Scientist: The target is a DUF2493 domain-containing protein, or possibly one domain of it, and the binder is an antibody Fv.

Target sequence: MHKVFISGSMRIKNINHDVLRRIDNIIDSEFQVLVGDADGVDASIQSYLVTKGAKSVLVYCTGSQPRNNVGGWDTNNVQTNHSPGTRAYFTAKDLVMADDCDYGLMIWDAKSTGTLSNAIELLKRKKSSLVFVNKEKLFIKVKTVIDLESLVSYMSESALSKADKKIGLHLSIEKFKNEQSSLF

Starting Fv: VH: EVQLVESGGGLVQPGGSLRLSCAASGFTISKHPMNWVRQAPGKGLEWVSYIALRDIATYYADSVKGRFTISRDNAKNSLYLQMNSLRAEDTAVYYCARFLIDDVNSMLVPGMGYWGQGTLVTVSS VL: DIVMTQSPLSLPVTPGEPASISCRSSQSSSNNILDNDVDWYLQKPGQSPQLLIYLDSNRASGVPDRFSGSGSGTDFTLKISRVEAEDVGVYYCMQYNGGYTFGQGTRLEIK

A model of the two together, with the target as the first chain:
């Protein structure tokens, strides 16, 4: 059974119809959906899965209880040694989801470093993701460093600078270019 | 109407240099990833180089890496391929190509939907 | 480098008959069902290449519905349900899962 890690930027409230159509295909293919427990896009994805009668869903949370589990699905309660409220605490579940999935579907506002990090973590694991750039209404498939460069080209200079500071984006891209040169 | 017109091909000796141009019209070249693809006489297609929306994001086939440089000039709406240390095996028709945006699936597709007419480069002594 | 191997290299076909061209990747692509790994191009005599099929199975604008693409993993197929004289040329598959590489081409000829 294939497993799809679905995530998105917290500021996105209404999921574009093109993304919903992709989720429909995932459900119709009987794939398992791996989804987070956060407010915002995670909650919206969960609500949509309820309306579609999706059964094969796993909700990931850090700690003992999910913040949201709208469909009453099984949970993966990720344990971490990091202090609650830290970036590392919240990142712990995303890393487990990246390990568990076969591929990703990301809904991205071209700013969020959390959603961008998820795509990068999949790329590190040689797993592809389909990233919807919400403002452009456009999917970008991320399989290689070339694709990641195309994706981040939609970010403003301010968003790029923030991503460099928060997650070391430029250094990650240079590392991928060195590691992936044999594929070209 | 989207158009791509290559120029700058010609006869050059081994070890020489040549610069190819691709003039784009009907779209803004800075908003699209661009490719060079070549075809040796009587042979198949070979991808040569790619440039993303960011000019520093460039990629090359192993056969040309270190010798060829892709670039663009957004003011002239043009793509370039600087070819140095040319070899006989670089003899080919060179095409510039643009990816398709699939409006039905809302996807940037790495399918080359638009091609120029090509320009011939002959490397011979 | 990922190598794309086409079969057959030469394909003589009687007009009105079906044709099938295979393309095999030297490296397994992603197991991601959302990944479409192969394009198909036609180069008619004396012309630039033209895109026929993108993302494995989508027909480019203006391509007749007698052309269809399919495949997964490492094995991909272009089918022409009923070959016409205008279909003459060289067919190329292309992968973009790691760089961009074309197959060596399949020359389709009317017999």
């Amino acid at each position: 059974m294939h497993k799809v890690f679905i995530s998105g930027s917290m500021r996105i409230k209404n999921i574009n119809h093109d993304v919903l159509r992709r989720i429909d295909n995932i459900i119709d293919s009987e794939f398992q959906v791996l989804v987070g427990d956060a407010d915002g896009v995670d909650a919206s994805i969960q609500s949509y899965l309820v309306t579609k009668g999706a059964k094969s869903v796993l909700v990931y949370c850090t700690g003992s209880q999910p913040r949201n589990n709208v469909g009453g699905w099984d949970t993966n309660n990720v344990q971490t040694n990091h202090s609650p409220g830290t970036r590392a605490y919240f990142t712990a579940k995303d890393l487990v989801m990246a390990d568990d999935c076969d591929y990703g579907l990301m809904i991205w506002d071209a700013k969020s470093t959390g959603t961008l990090s998820n795509a990068i973590e999949l790329l590190k694991r040689k797993k592809s993701s389909l990233v919807f750039v919400n403002k452009e209404k456009l999917f970008i498939k991320v399989k290689t460093v070339i694709d990641l460069e195309s994706l981040v080209s939609y970010m403003s200079e301010s968003a790029l600078s923030k991503a460099d500071k928060k997650i070391g984006l430029h250094l990650s891209i240079e590392k991928f270019k060195n590691e992936q040169s044999s594929l070209f | 109407e989207v158009q791509l017109v290559e120029s700058g091909g010609g006869l050059v000796q081994p070890g020489g240099s040549l610069r190819l141009s691709c003039a784009a019209s009907g779209f803004t070249i800075s908003k699209h990833p661009m490719n060079w693809v070549r075809q040796a006489p009587g042979k198949g297609l070979e991808w040569v180089s790619y440039i993303a929306l960011r000019d520093i994001a460039t990629y090359y086939a192993d056969s040309v890496k270190g010798r060829f440089t892709i670039s663009r000039d957004n003011a002239k709406n043009s793509l370039y391929l600087q070819m140095n240390s040319l070899r006989a095996e670089d003899t080919a028709v060179y095409y510039c190509a643009r990816f398709l945006i699939d409006d039905v699936n809302s996807m940037l597709v790495p399918g080359m939907g638009y091609w120029g007419q090509g320009t011939l480069v002959t490397v011979s002594s | 480098d990922i190598v794309m191997t086409q079969s057959p290299l030469s394909l003589p076909v009687t007009p009105g008959e079906p044709a099938s061209i295979s393309c095999r990747s030297s490296q397994s692509s992603s197991n991601n069902i959302l990944d479409n790994d192969v394009d198909w191009y036609l180069q008619k005599p004396g012309q630039s290449p033209q895109l026929l099929i993108y993302l494995d199975s989508n027909r480019a604008s203006g391509v007749p519905d007698r052309f269809s693409g399919s495949g997964s993993g490492t094995d991909f197929t272009l089918k022409i349900s009923r070959v016409e004289a205008e279909d003459v040329g060289v067919y190329y598959c292309m992968q973009y899962n790691g760089g961009y590489t074309f197959g060596q081409g399949t020359r389709l000829e009317i017999k």

Where does the antibody sit?

Colleague: Across a surface of helices, strands and loops. Heavy-chain CDR2 meets the helix around Glu149 and Ser153, heavy-chain CDR3 pairs with the strand at Phe139, and the light chain lies by Tyr103, Ser128 and Lys143. Binder residues carry H: or L:, target residues have no prefix, and numbering is sequential along each chain. All structures and outcomes here are computed, and none comes from an assay.

Scientist: Each step is compared with the baseline, the best design so far. What does H:A57R/S106F do?

Colleague: It is predicted to be strongly deleterious. In the baseline, H:Ala57 in CDR2 rests against Glu149, while H:Ser106 in CDR3 hydrogen-bonds to Asp18 and pairs its backbone with Phe139. The variant has no reliable pose. Either larger side chain could crowd the interface.

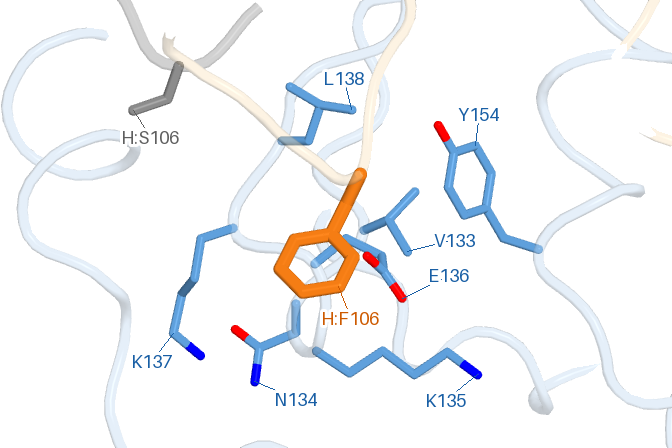
H:S106F laid onto the earlier pose near Lys137, Leu138 and Tyr154, with the old side chain gray, the new one orange and target residues blue. Throughout, dashed lines are the polar contacts of just the one model drawn; the description keeps to bonds found in a majority of the models.

Scientist: What about H:V104P with L:N36E?

Colleague: The calculation heavily disfavors the pair and finds no convincing complex. H:Val104 in CDR3 has a backbone hydrogen bond to Arg21, and L:Asn36 in CDR1 grazes Lys143. Proline may distort the heavy-chain loop, though its effect cannot be separated from the glutamate's.

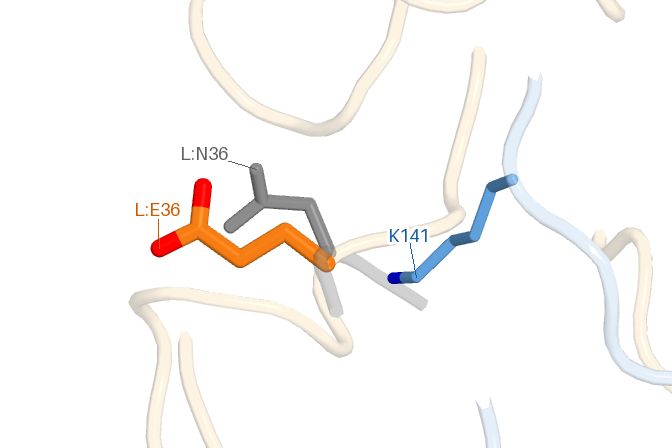
L:N36E beside target Lys141.

Scientist: And H:M107W with L:D35H?

Colleague: That design is far less likely to bind, by the model. H:Met107 in CDR3 lies against Leu130, Phe139 and Lys141, and L:Asp35 in CDR1 hydrogen-bonds to Ser128. With no trustworthy pose for the variant, a poorly fitting indole and a lost hydrogen bond both remain possible causes.

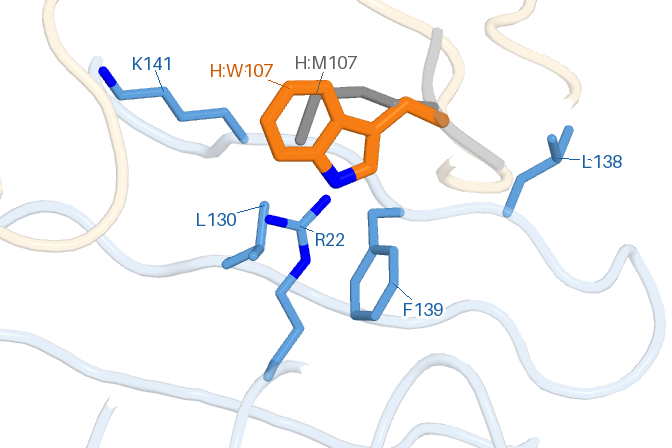
H:M107W among target Leu130, Phe139 and Lys141.

Scientist: How does H:R54I fare?

Colleague: It is predicted to bind worse. Arginine and isoleucine both touch Ser153 from CDR2, so the contacts do not explain the difference.

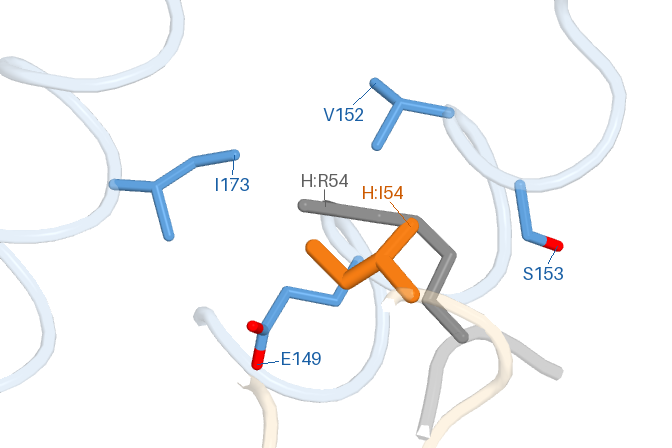
H:R54I near target Glu149, Val152 and Ser153.

Scientist: What happens with L:Y96R?

Colleague: It is expected to reduce affinity sharply, and no dependable pose emerges. L:Tyr96 in CDR3 only brushes Lys143. Arginine might repel that lysine, or the ring might be needed to support the antibody's own loops.

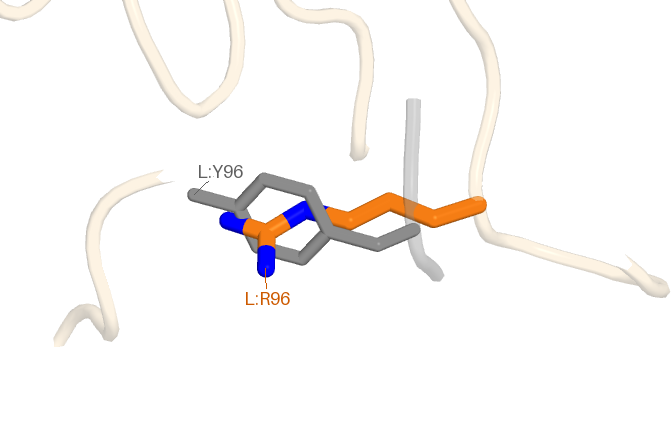
L:Y96R, with no target residue close enough to be drawn.

Scientist: And L:N32P?

Colleague: This substitution is predicted to be beneficial and enters the baseline. L:Asn32 in CDR1 leans on Tyr103, whereas the proline makes no lasting target contact. The gain may be indirect, since proline restricts the backbone and could hold the loop in a useful shape.

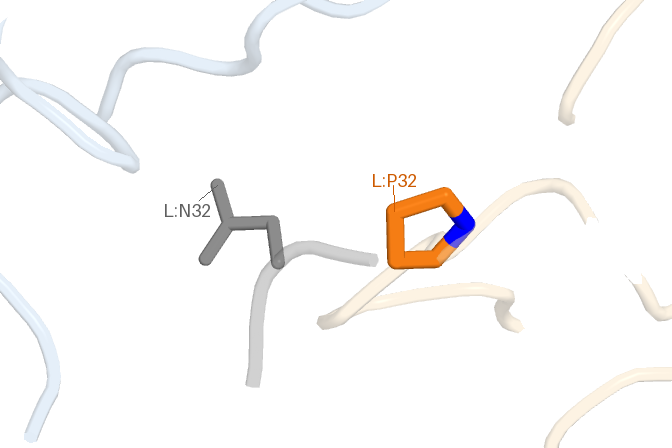
L:N32P, with the old binder laid onto the new pose and no target residue near enough to show.

Scientist: What comes of H:I56L/S106L?

Colleague: The pair is predicted to bind much worse. Neither residue at H:56 in CDR2 steadily touches the target. H:Leu106 keeps the backbone pairing with Phe139 but replaces the hydrogen bond to Asp18 with packing, and H:Leu108 loses contact with Leu138. Extra bulk may disturb CDR3, although the other substitution could contribute.

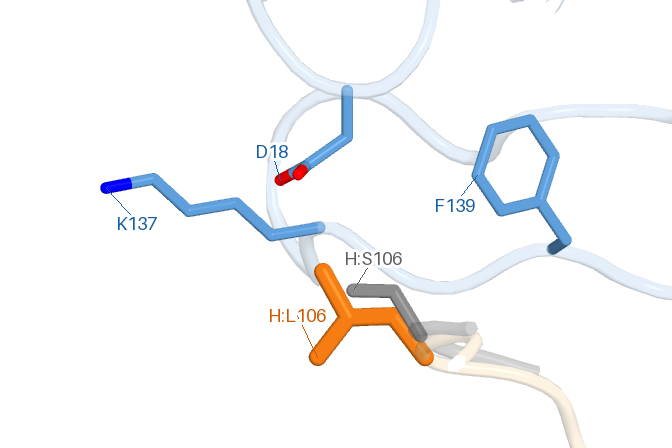
H:S106L near target Asp18, Lys137 and Phe139.

Scientist: What about H:M107F alone?

Colleague: It is strongly disfavored by the calculation. Methionine packs against Leu130 and Phe139 in this baseline. Phenylalanine keeps those partners and adds Lys141, while L:Leu34 picks up Phe31. Those gains do not account for the result, but a rigid ring may fit less well than a flexible chain.

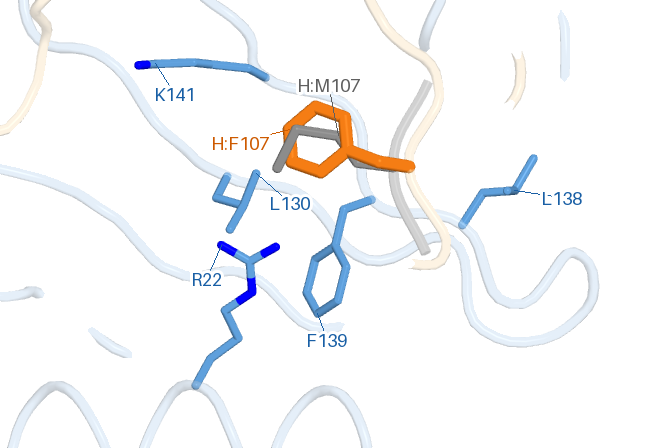
H:M107F beside target Leu130, Phe139 and Lys141.

Scientist: And H:Y59E/S106T?

Colleague: Together they are expected to reduce affinity. H:Tyr59 in CDR2 covers Val145, Ile146, Glu149, Lys177 and Phe184, and hydrogen-bonds to Glu149. Glutamate forms a salt bridge with Lys177, but gives up Val145 and Phe184 and puts a negative charge beside Glu149, plausibly a poor trade. H:Thr106 keeps the backbone pairing and touches Asp18 without the hydrogen bond. The light chain also loses polar links to Lys141 and Lys143, and neither substitution can be singled out.

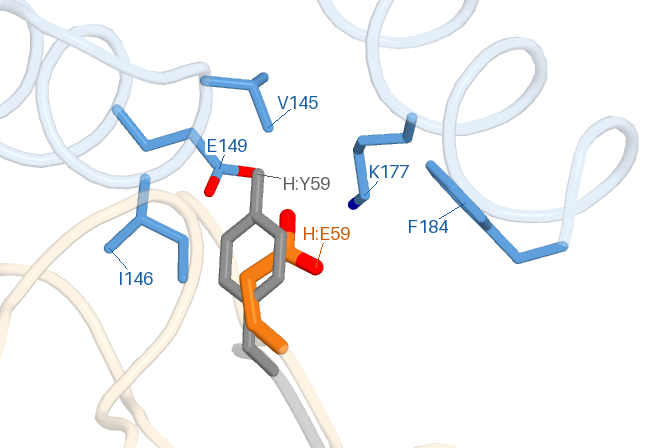
H:Y59E near target Val145, Ile146, Glu149, Lys177 and Phe184.

Scientist: What does H:A57H do?

Colleague: The model makes binding far less likely. Alanine sits against Glu149, but histidine has no stable target contact and the whole pose moves. This suggests there is little room between H:57 and the helix.

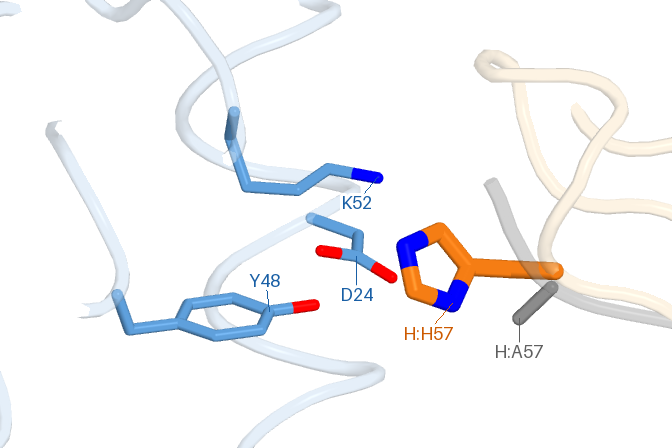
H:A57H, with the old binder laid onto the new pose and target Asp24, Tyr48 and Lys52 drawn.

Scientist: How about H:S106A?

Colleague: It is expected to enhance affinity, so it joins the baseline. Alanine packs against Asp18 and preserves the backbone pairing with Phe139. Serine's hydrogen bond therefore looks dispensable. Small size may matter more, which fits the outcomes with phenylalanine, leucine and threonine, though each came with another substitution.

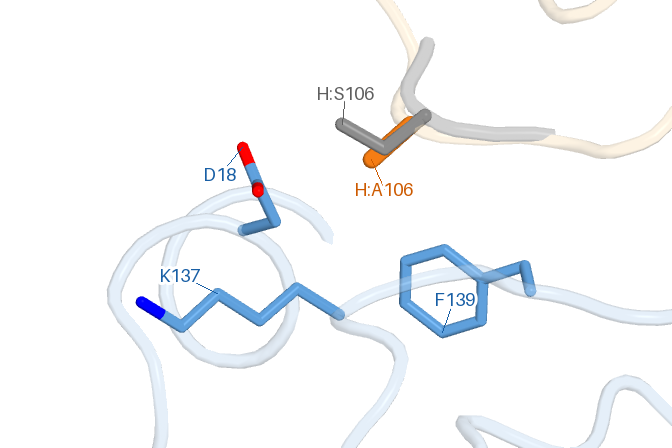
H:S106A beside target Asp18, Lys137 and Phe139.

Scientist: And H:L53V?

Colleague: The calculation disfavors it. Leucine in CDR2 reaches Ser153 and Tyr154, while the shorter valine reaches only Tyr154. H:Ile56 picks up Ser153 and L:Asp35 gains salt bridges to Lys141 and Lys143, but L:Leu34 loses Ser128, Ser129 and its backbone bond to Lys141. Reach at H:53 seems to matter.

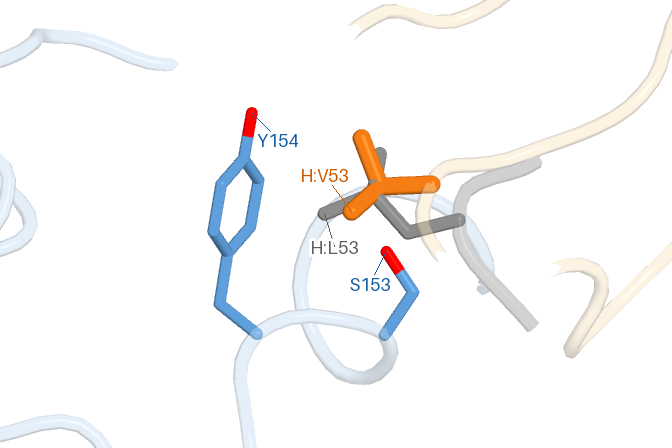
H:L53V next to target Ser153 and Tyr154.

Scientist: What is the result for L:D37P?

Colleague: It is predicted to be highly deleterious, with no credible pose. L:Asp37 in CDR1 forms a salt bridge with Lys143. Proline removes that charge and constrains the backbone, and either effect could be responsible.

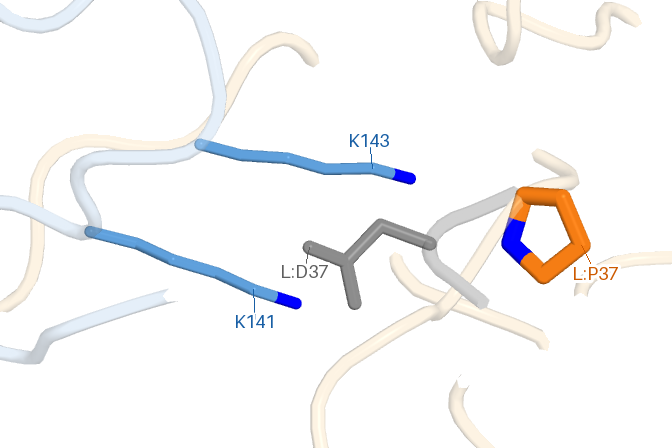
L:D37P near target Lys141 and Lys143.

Scientist: What about H:L53R/A57G?

Colleague: This pair is predicted to bind better and is carried forward. H:Arg53 retains leucine's packing on Tyr154 and adds hydrogen bonds to the side chain and backbone of Ser153. H:Gly57 only skims Glu149, which H:Ile56 now contacts. H:Arg54 trades packing on Ser153 for hydrogen bonds to the backbones of Ser153 and Met155. Arginines suit the exposed carbonyls at a helix end, and glycine may let the loop settle, but the credit belongs to the pair.

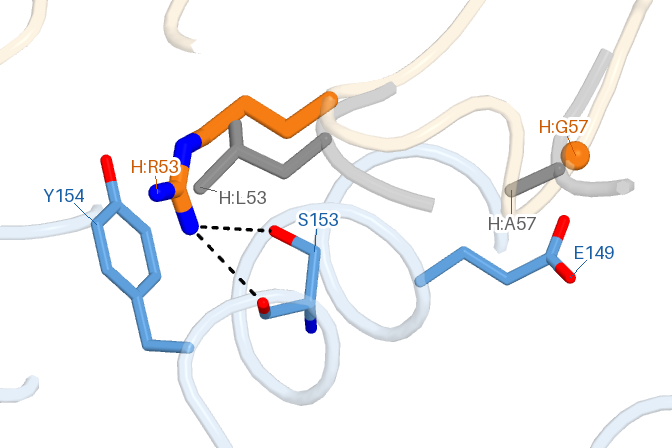
H:L53R/A57G by target Glu149, Ser153 and Tyr154.

Scientist: And H:M107V with L:N36D?

Colleague: The combination is less likely to bind, by the model. Valine keeps Phe139 but loses methionine's contacts with Leu130 and Lys141. L:Asp36, like the asparagine, only grazes the nearby lysine surface. Light-chain CDR3 gains packing on Lys143 and Ile146, while contacts with Asp18, Tyr103 and Ser128 drop away elsewhere. Valine may be too short, though it is not tested alone.

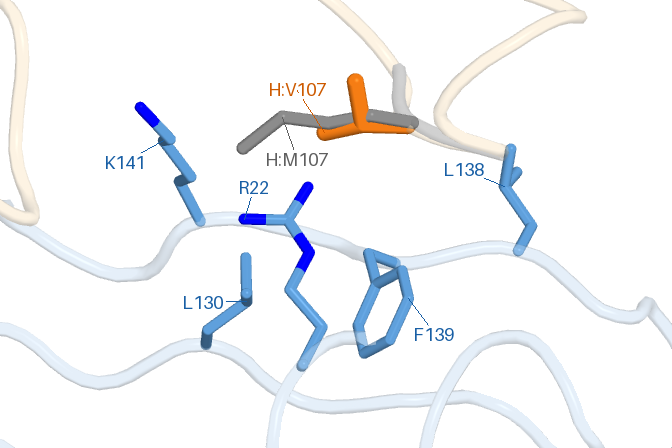
H:M107V near target Leu130, Phe139 and Lys141.

Scientist: How does L:L34F/G99L fare?

Colleague: The calculation favors it, and it becomes the baseline. L:Leu34 in CDR1 lies against Tyr103, Ser128, Ser129, Leu130 and Lys141. Phenylalanine keeps Tyr103 and the backbone bond to Lys141, but its packing moves to His2, Val4, Phe31 and Asp102, a partly aromatic patch that plausibly suits a ring. In CDR3, L:Leu99 just reaches Ile146, where glycine has no steady contact. L:Asn36 gains hydrogen bonds to Lys141 and Lys143, and L:Tyr100 meets Ile146, although a few other contacts go, including H:Leu108 with Leu138. The two substitutions' shares are unknown.

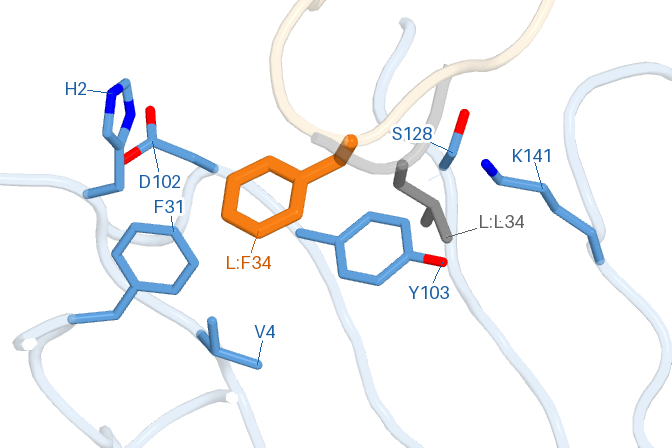
L:L34F among target His2, Val4, Phe31, Asp102 and Tyr103.

Scientist: And H:M107Y?

Colleague: It is predicted to be deleterious. Tyrosine keeps Leu130 and Phe139 but loses Lys141. L:Asp35 and L:Asp37 gain salt bridges to that lysine, while L:Asn36 loses its hydrogen bonds and L:Ser30 its bond to Lys126. As with phenylalanine, a ring seems to fit less comfortably than methionine.

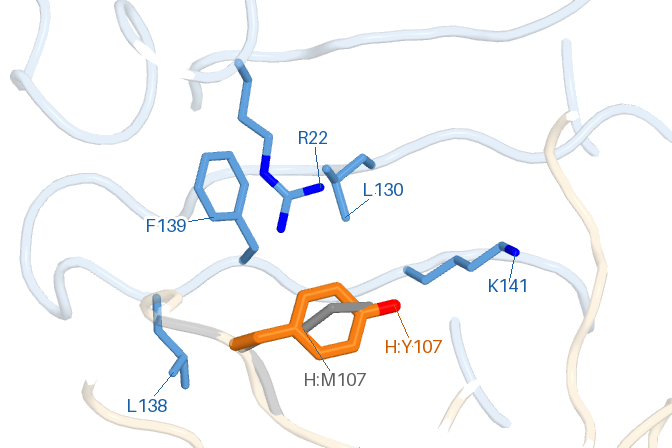
H:M107Y beside target Leu130, Phe139 and Lys141.

Scientist: Which design is best overall?

Colleague: The one carrying H:L53R/A57G/S106A and L:N32P/L34F/G99L. It is predicted to bind far better than the starting Fv, with a confidently modelled interface.

Final Fv: VH: EVQLVESGGGLVQPGGSLRLSCAASGFTISKHPMNWVRQAPGKGLEWVSYIARRDIGTYYADSVKGRFTISRDNAKNSLYLQMNSLRAEDTAVYYCARFLIDDVNAMLVPGMGYWGQGTLVTVSS VL: DIVMTQSPLSLPVTPGEPASISCRSSQSSSNPIFDNDVDWYLQKPGQSPQLLIYLDSNRASGVPDRFSGSGSGTDFTLKISRVEAEDVGVYYCMQYNGLYTFGQGTRLEIK

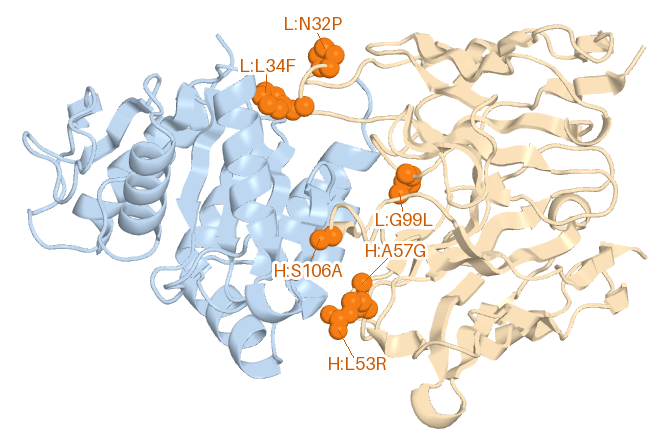
The whole final complex, with the target pale blue, the binder pale orange and side chains that differ from the start as orange spheres.

Scientist: So what does this target want from a binder?

Colleague: Along the Phe139 strand, the predictions favor backbone pairing from H:106 and H:108, a small alanine at H:106, and flexible methionine at H:107 against Leu130, Phe139 and Lys141. At the helix, they favor arginines at H:53 and H:54 bonding to the backbone around Ser153, very little bulk at H:57, and tyrosine at H:59 across Val145, Ile146 and Glu149. In the light chain, they favor proline at L:32, phenylalanine at L:34 by Phe31 and Tyr103, and polar or acidic partners for Lys141 and Lys143, notably L:Asp37. The support for H:Arg53, H:Gly57, H:Tyr59 and L:Phe34 rests on paired substitutions.

The predictions argue against rings at H:107, bulk at H:57 and probably H:106, valine at H:53, isoleucine at H:54, proline at L:37 and arginine at L:96.